# Tuning a minibinder against a RusA family nuclease

Our target was the RusA family crossover junction endodeoxyribonuclease from Clostridioides mangenotii.

Target sequence: MLKVEFTIPGECVSKDRPRFDNGHARTTGKTRYFEQSIKYLYGKRHYFEGLIKVSIHIYSKKPKKPSYLRPTKKDIDNMVKAVLDGLNGKAFKDDRYICELHASKHYAEEARTVVVIEDL

Starting binder sequence: SEEEEARELFEILQEGLRIYRELRAKAEEEEDEEAEADRQAVYSHLVALAAMLAEQDPDLFEKFLEEVAQ

Every structure and outcome here reflects a computed view of the interface, not a laboratory measurement.

## Step 1

We began with three swaps in the binder: isoleucine 12 to tyrosine, isoleucine 19 to leucine and alanine 48 to tyrosine. Carrying them, the predicted complex appeared less stable than with the starting design, which remained the template, our best design so far.

Ile12 had rested against the target's Tyr33 and Tyr40, and Tyr12 added hydrogen bonds to target Tyr33 and Ser37. Leu19 left the target's Gly29 and Lys30 for Tyr33, while Tyr48 leaned on its Pro9. Elsewhere, salt bridges to target Lys73 and Lys74 disappeared. So new hydrogen bonds did not guarantee a better design.

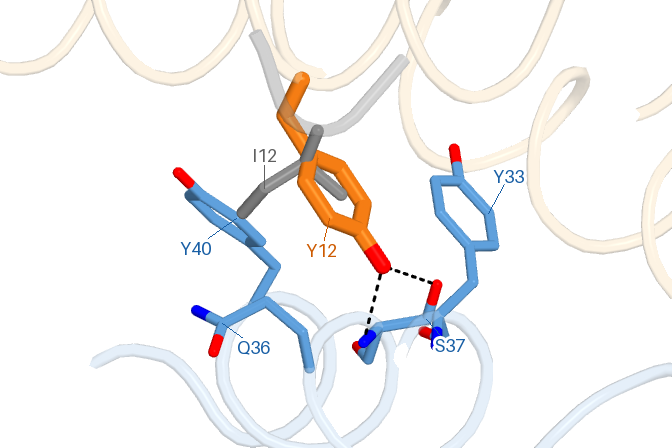
Isoleucine 12 to tyrosine, with the old side chain gray, the new one orange, and target Tyr33, Gln36, Ser37 and Tyr40 blue. These views use one predicted model apiece and draw its polar contacts as dashes; some don't hold up in repeat predictions, and the text doesn't count them.

## Step 2

The alanine 41 to lysine mutant was predicted to bind far more avidly than the template, and it took over that role.

Ala41, on the binder's second helix, had touched only the target's Glu11. Lysine kept that contact, reached target Cys12 and Phe34, and hydrogen-bonded to the Cys12 backbone. Why might that help? Plausibly, its long chain filled space along this target loop while bringing a positive charge near an acidic residue.

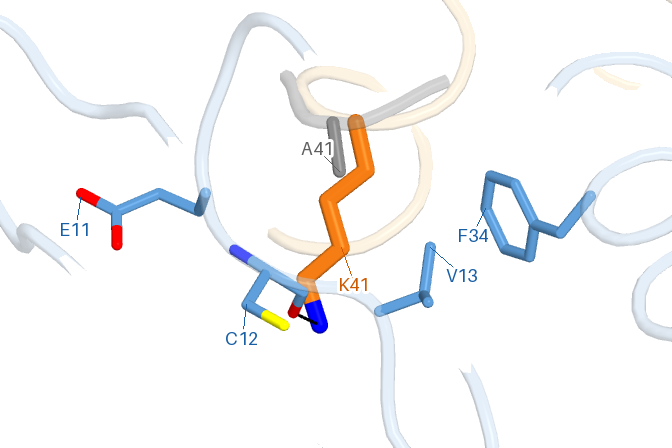
Alanine 41 to lysine, beside target Glu11, Cys12, Val13 and Phe34.

## Step 3

With glutamate 8 to isoleucine, alanine 48 to leucine and leucine 49 to phenylalanine in place, the binder was predicted to fall far short of the template.

Glu8 had hydrogen-bonded to the target's Tyr40, Ala48 had grazed its Pro9 and Leu41, and Leu49 had nestled among its Ser37, Tyr40 and Leu41. The variant could not be placed reliably, so we had no new contacts to read. Losing the hydrogen bond or crowding the second helix were both possible causes.

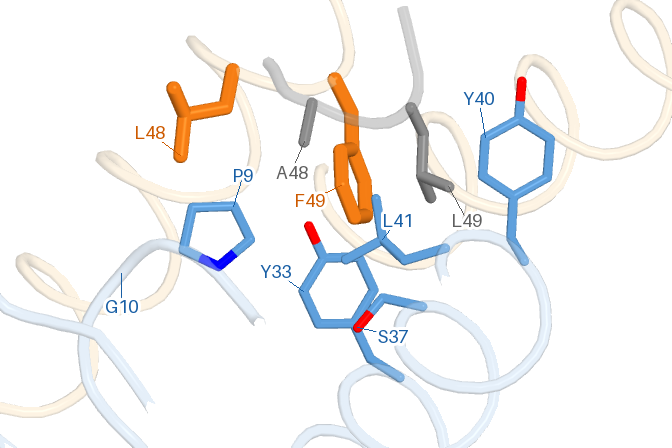
Leucine 49 to phenylalanine and alanine 48 to leucine, near target Pro9, Ser37, Tyr40 and Leu41.

## Step 4

Next came glutamate 5 to lysine, leucine 46 to serine and glutamine 56 to lysine. This variant's predicted engagement with the target intensified, and it became the template, with Lys41 carried along.

None of the old residues had more than a glancing contact. Now Lys5 made a backbone hydrogen bond with the target's Tyr40, Ser46 hydrogen-bonded to its Tyr33, and Lys56 brushed its Tyr40. Polar partners may have suited those tyrosines, though no single swap could take the credit. Notice, too, that the design improved even as Lys41 lost its bond to target Cys12.

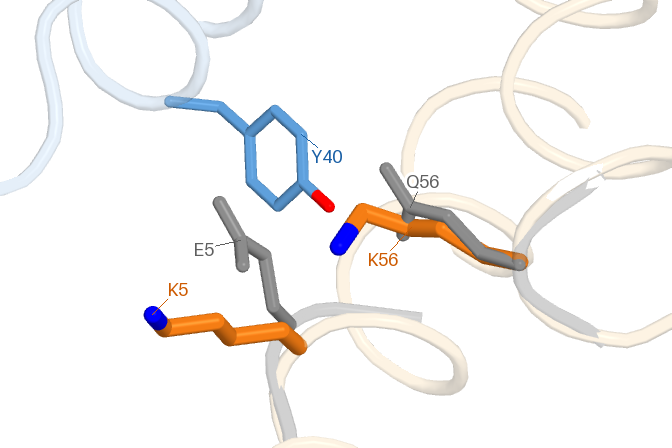
Glutamate 5 to lysine and glutamine 56 to lysine around target Tyr40, with the old binder overlaid on the new pose.

## Step 5

Carrying lysine 5 to methionine, alanine 48 to threonine and lysine 56 to tyrosine, the modelled complex appeared far less stable than the template's.

Met5 lay against the target's Tyr40 without the earlier hydrogen bond, Thr48 traded target Pro9 for Leu41, and Tyr56 found no lasting partner. Removing positive charges may have hurt, as may threonine's branched shape, which helices tolerate poorly. Binder Lys41 regained its bond to target Cys12, but that did not rescue the design.

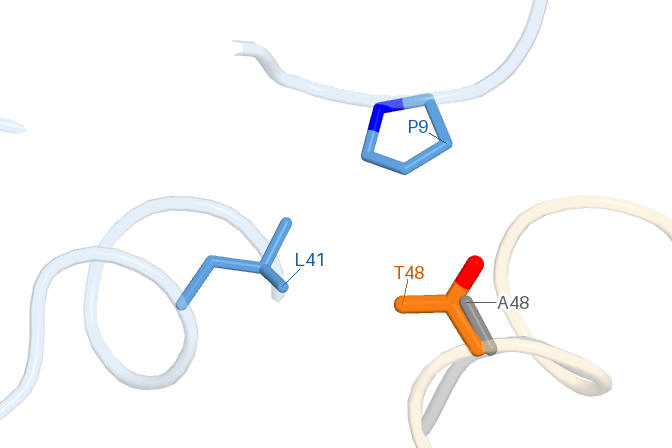
Alanine 48 to threonine near target Pro9 and Leu41, with the old binder overlaid on the new pose.

## Step 6

The mutant combining glutamate 15 to isoleucine, glycine 16 to methionine and histidine 45 to tyrosine was expected to bind far less avidly than the template.

No trustworthy pose emerged, but consider what was replaced. His45 had hydrogen-bonded to the target's Ser37 and Pro9 backbone while lying against its Tyr33 and Phe34. Glu15 and, faintly, Gly16 had also met target Tyr33. A larger tyrosine probably could not copy histidine's bonding geometry, although the other swaps may have contributed.

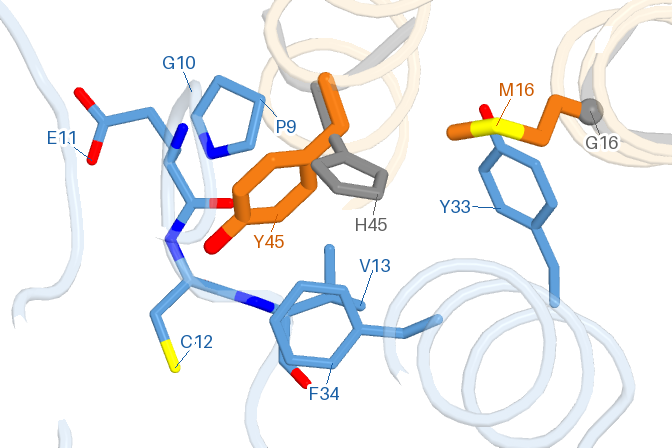
Histidine 45 to tyrosine and glycine 16 to methionine, overlaid on the earlier pose near target Pro9, Tyr33 and Phe34.

## Step 7

With lysine 41 to asparagine in place, the binder was predicted to underperform the template by a wide margin.

Asn41 still touched the target's Glu11 and even hydrogen-bonded to its backbone. But the binder shifted, and its first helix exchanged contacts, with Lys5 losing its bond to target Tyr40. Because this swap came alone, it supported the idea that lysine's length, charge or both mattered here.

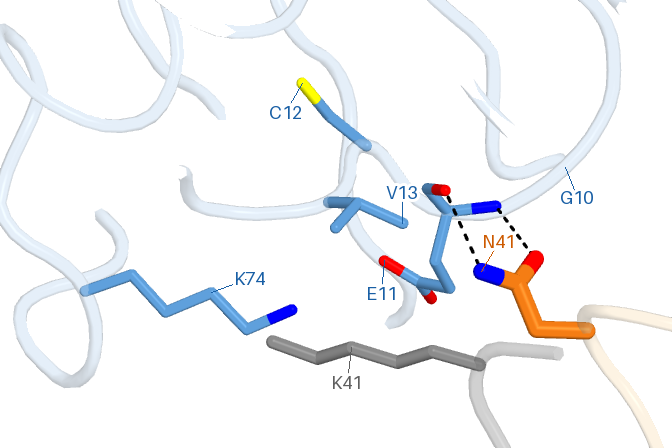
Lysine 41 to asparagine, beside target Gly10, Glu11, Cys12 and Val13.

## Step 8

This step brought glutamate 34 to phenylalanine, aspartate 38 to proline and alanine 48 to leucine. The variant's predicted engagement faded sharply relative to the template.

Glu34 and Asp38 had formed salt bridges with the target's Lys74 and Lys30, respectively, though both also sat near its like-charged Asp16. The swaps removed those binder charges, put a helix-breaking proline into the second helix and added bulk beside target Pro9. Any of these could have mattered, and there was no dependable pose to consult.

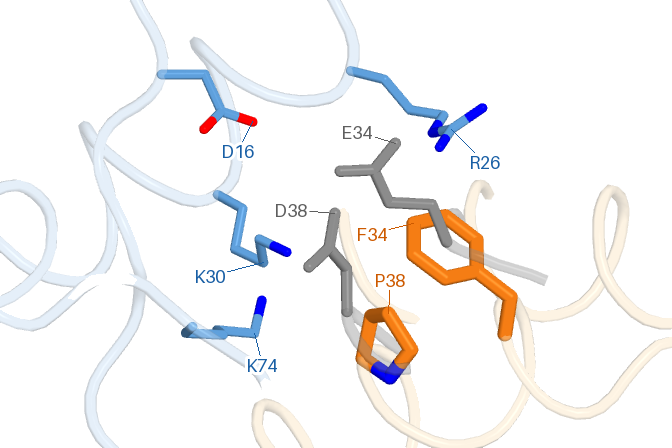
Aspartate 38 to proline and glutamate 34 to phenylalanine, near target Asp16, Arg26, Lys30 and Lys74.

## Step 9

Carrying glutamate 8 to leucine, leucine 9 to phenylalanine and lysine 41 to asparagine, the computed complex looked much less stable than the template's.

Glu8 and Leu9 had both leaned on the target's Tyr40, and Lys41 on its Glu11. Where their replacements sat was uncertain. We had already seen Asn41 do badly alone, so this step told us little about the other two swaps.

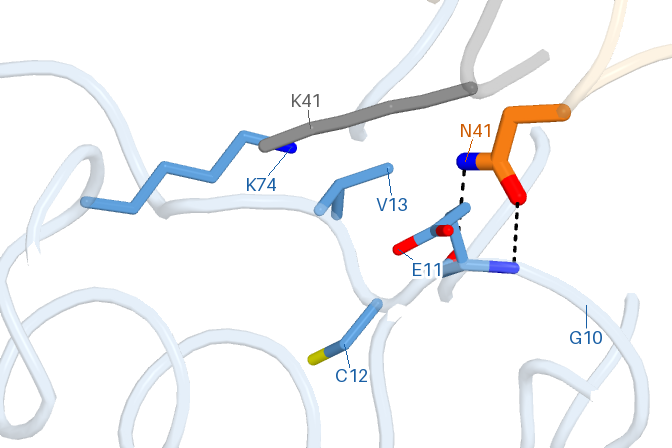
Lysine 41 to asparagine, with target Glu11, Cys12, Val13 and Lys74.

## Step 10

The glutamate 31 to glycine mutant was predicted to bind about as avidly as the template, which stayed unchanged.

This position lay in a binder loop, and neither residue held any consistent contact with the target. Presumably the interface had little use for that side chain.

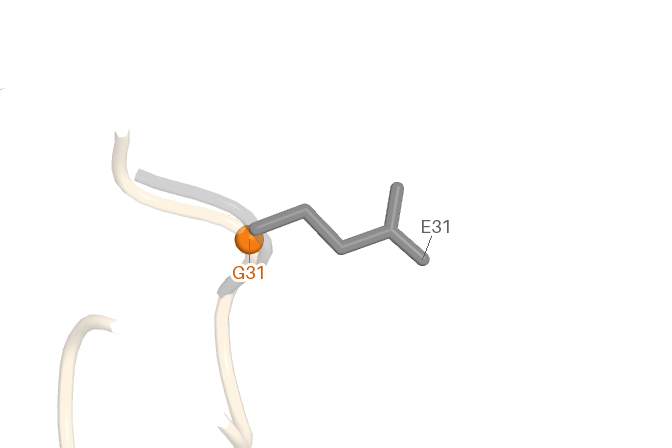
Glutamate 31 to glycine, with no target residue close enough to draw.

## Step 11

With leucine 9 to tryptophan, alanine 48 to valine and leucine 49 to threonine in place, the binder was expected to trail the template badly.

Leu9 had touched the target's Tyr40, Ala48 its Pro9, and Leu49 its Tyr33 and Leu41. The variant found no convincing placement. Tryptophan may have been too bulky, while valine and threonine, both branched close to the backbone, may have strained the helix or fitted this hydrophobic patch poorly.

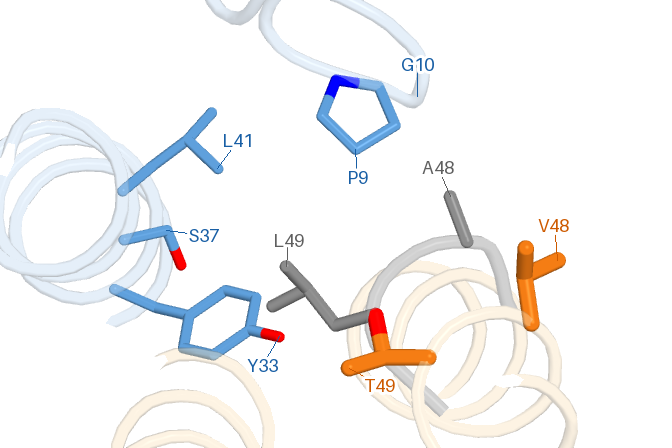
Alanine 48 to valine and leucine 49 to threonine, near target Pro9, Tyr33 and Leu41.

## Step 12

The leucine 49 to tyrosine variant's predicted engagement dropped far below the template's.

Leucine had bridged the target's Tyr33 and Leu41. Tyrosine instead met target Pro9 and Ser37, hydrogen-bonding to the latter's backbone, and binder Met52 also lost touch with target Leu41. The likely lesson was that a snug aliphatic fit counted for more here than an added hydrogen bond.

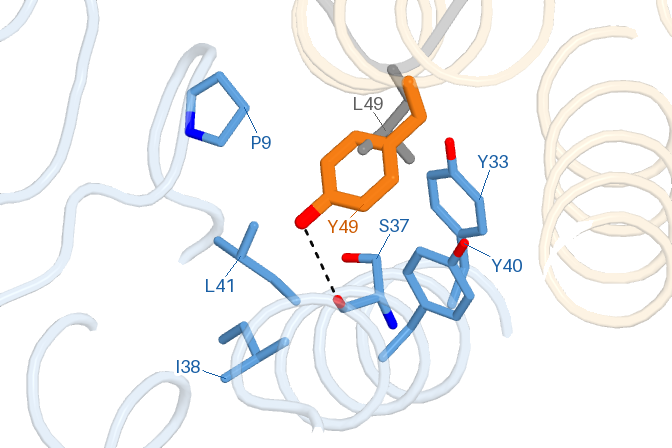
Leucine 49 to tyrosine, among target Pro9, Tyr33, Ser37 and Leu41.

## Step 13

Carrying glycine 16 to tyrosine, isoleucine 19 to serine and lysine 41 to glutamine, the modelled complex seemed far less stable than the template's.

Without a reliable pose, we could only reason from the old contacts. Tyrosine added a ring where Gly16 had skimmed the target's Tyr33, serine shortened the side chain covering its Gly29 and Lys30, and glutamine removed the positive charge beside its Glu11. Each was a plausible cost.

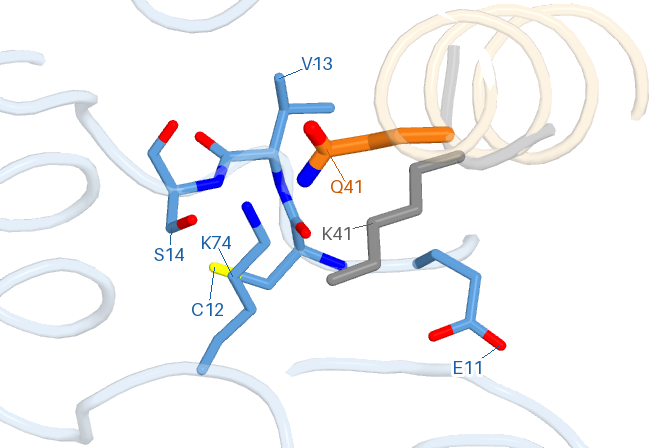
Lysine 41 to glutamine, overlaid on the earlier pose beside target Glu11, Cys12, Val13 and Ser14.

## Step 14

The mutant with lysine 41 to tyrosine, serine 46 to valine and leucine 49 to valine was predicted to bind much less avidly than the template.

Its position on the target was unresolved. It had given up the lysine next to target Glu11, the hydroxyl bonded to target Tyr33, and some reach toward target Leu41, so several footholds on the second helix may have weakened together.

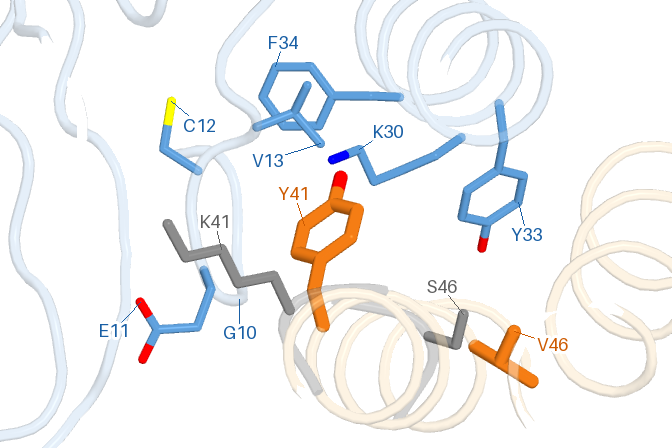
Lysine 41 to tyrosine and serine 46 to valine, near target Glu11, Cys12, Tyr33 and Phe34.

## Step 15

With isoleucine 12 to leucine, serine 44 to asparagine and leucine 49 to tyrosine in place, the binder's predicted grip was far weaker than the template's.

Leu12 kept all of isoleucine's partners. Asn44, however, lost serine's hydrogen bond to the target's Glu11 backbone, and binder Lys41 also parted from that glutamate. Tyr49 again left target Tyr33 and Leu41 for Pro9 and Ser37. Having been costly alone, it could explain much of this result.

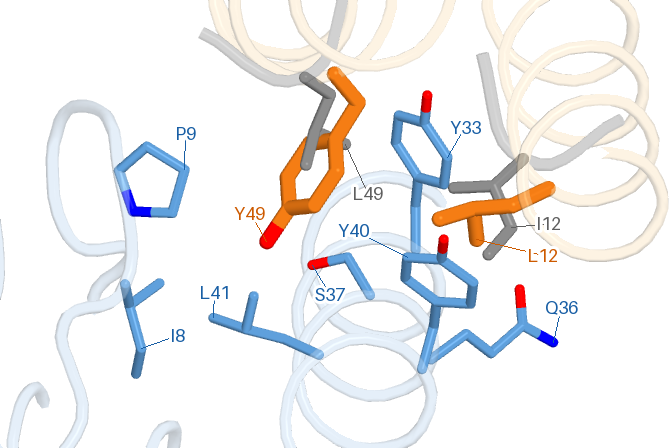
Isoleucine 12 to leucine and leucine 49 to tyrosine, near target Pro9, Tyr33, Ser37, Tyr40 and Leu41.

## Step 16

Here the swaps were isoleucine 19 to alanine, serine 46 to leucine and alanine 48 to glycine. Predicted engagement fell steeply from the template's level.

Ala19 kept the target's Gly29 but lost its Lys30, and Gly48 only grazed its Pro9. Leu46 rested against target Tyr33, with a backbone hydrogen bond replacing serine's bond. Meanwhile, binder His45 lost its bond to target Pro9 and gained one to Tyr33. Trimming side chains may have loosened the fit, though the swaps' effects could not be separated.

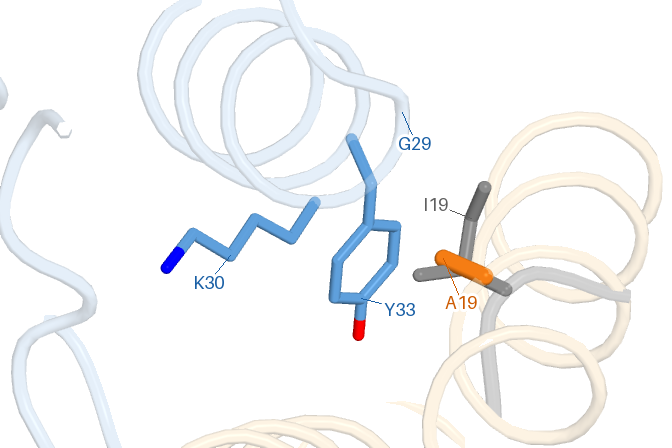
Isoleucine 19 to alanine, beside target Gly29, Lys30 and Tyr33.

## What this target wanted

The best design came from step 4 and was predicted to bind far better than the start. It carried glutamate 5 to lysine, alanine 41 to lysine, leucine 46 to serine and glutamine 56 to lysine.

Final binder sequence: SEEEKARELFEILQEGLRIYRELRAKAEEEEDEEAEADRQKVYSHSVALAAMLAEKDPDLFEKFLEEVAQ

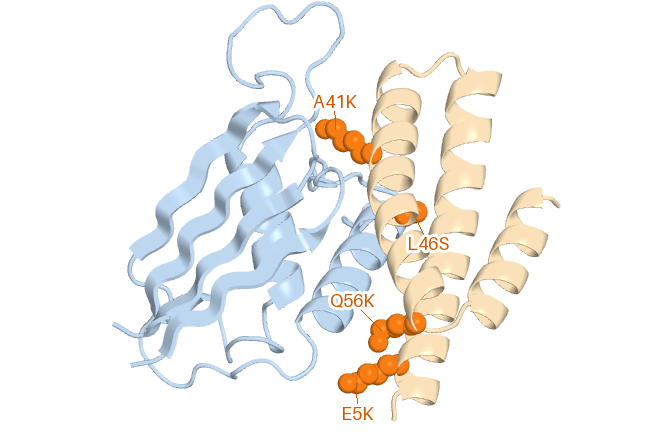
The whole final complex, with the target pale blue, the binder pale orange and the side chains that differ from the start as orange spheres.

So what did the predictions favor? The clearest evidence came from single swaps: a long, positive lysine at binder position 41 beside the target's Glu11, and an aliphatic leucine at 49 against its Tyr33 and Leu41.

More tentatively, from contacts and grouped swaps, they favored His45 bonding to the target's Pro9 and Ser37, small hydroxyl-bearing Ser44 and Ser46 facing its Glu11 and Tyr33, and compact Ala48 against its Pro9. Hydrophobic Leu9, Ile12 and Ile19 lined the target's helix, Lys5 met its Tyr40, and acidic Glu34 and Asp38 paired with its lysines.

The predictions argued against a short, neutral residue at binder position 41 or a ring at 49, and less directly against replacing His45 or Ala48 or putting proline in the second helix. They also disfavored buying a new hydrogen bond at the price of existing packing.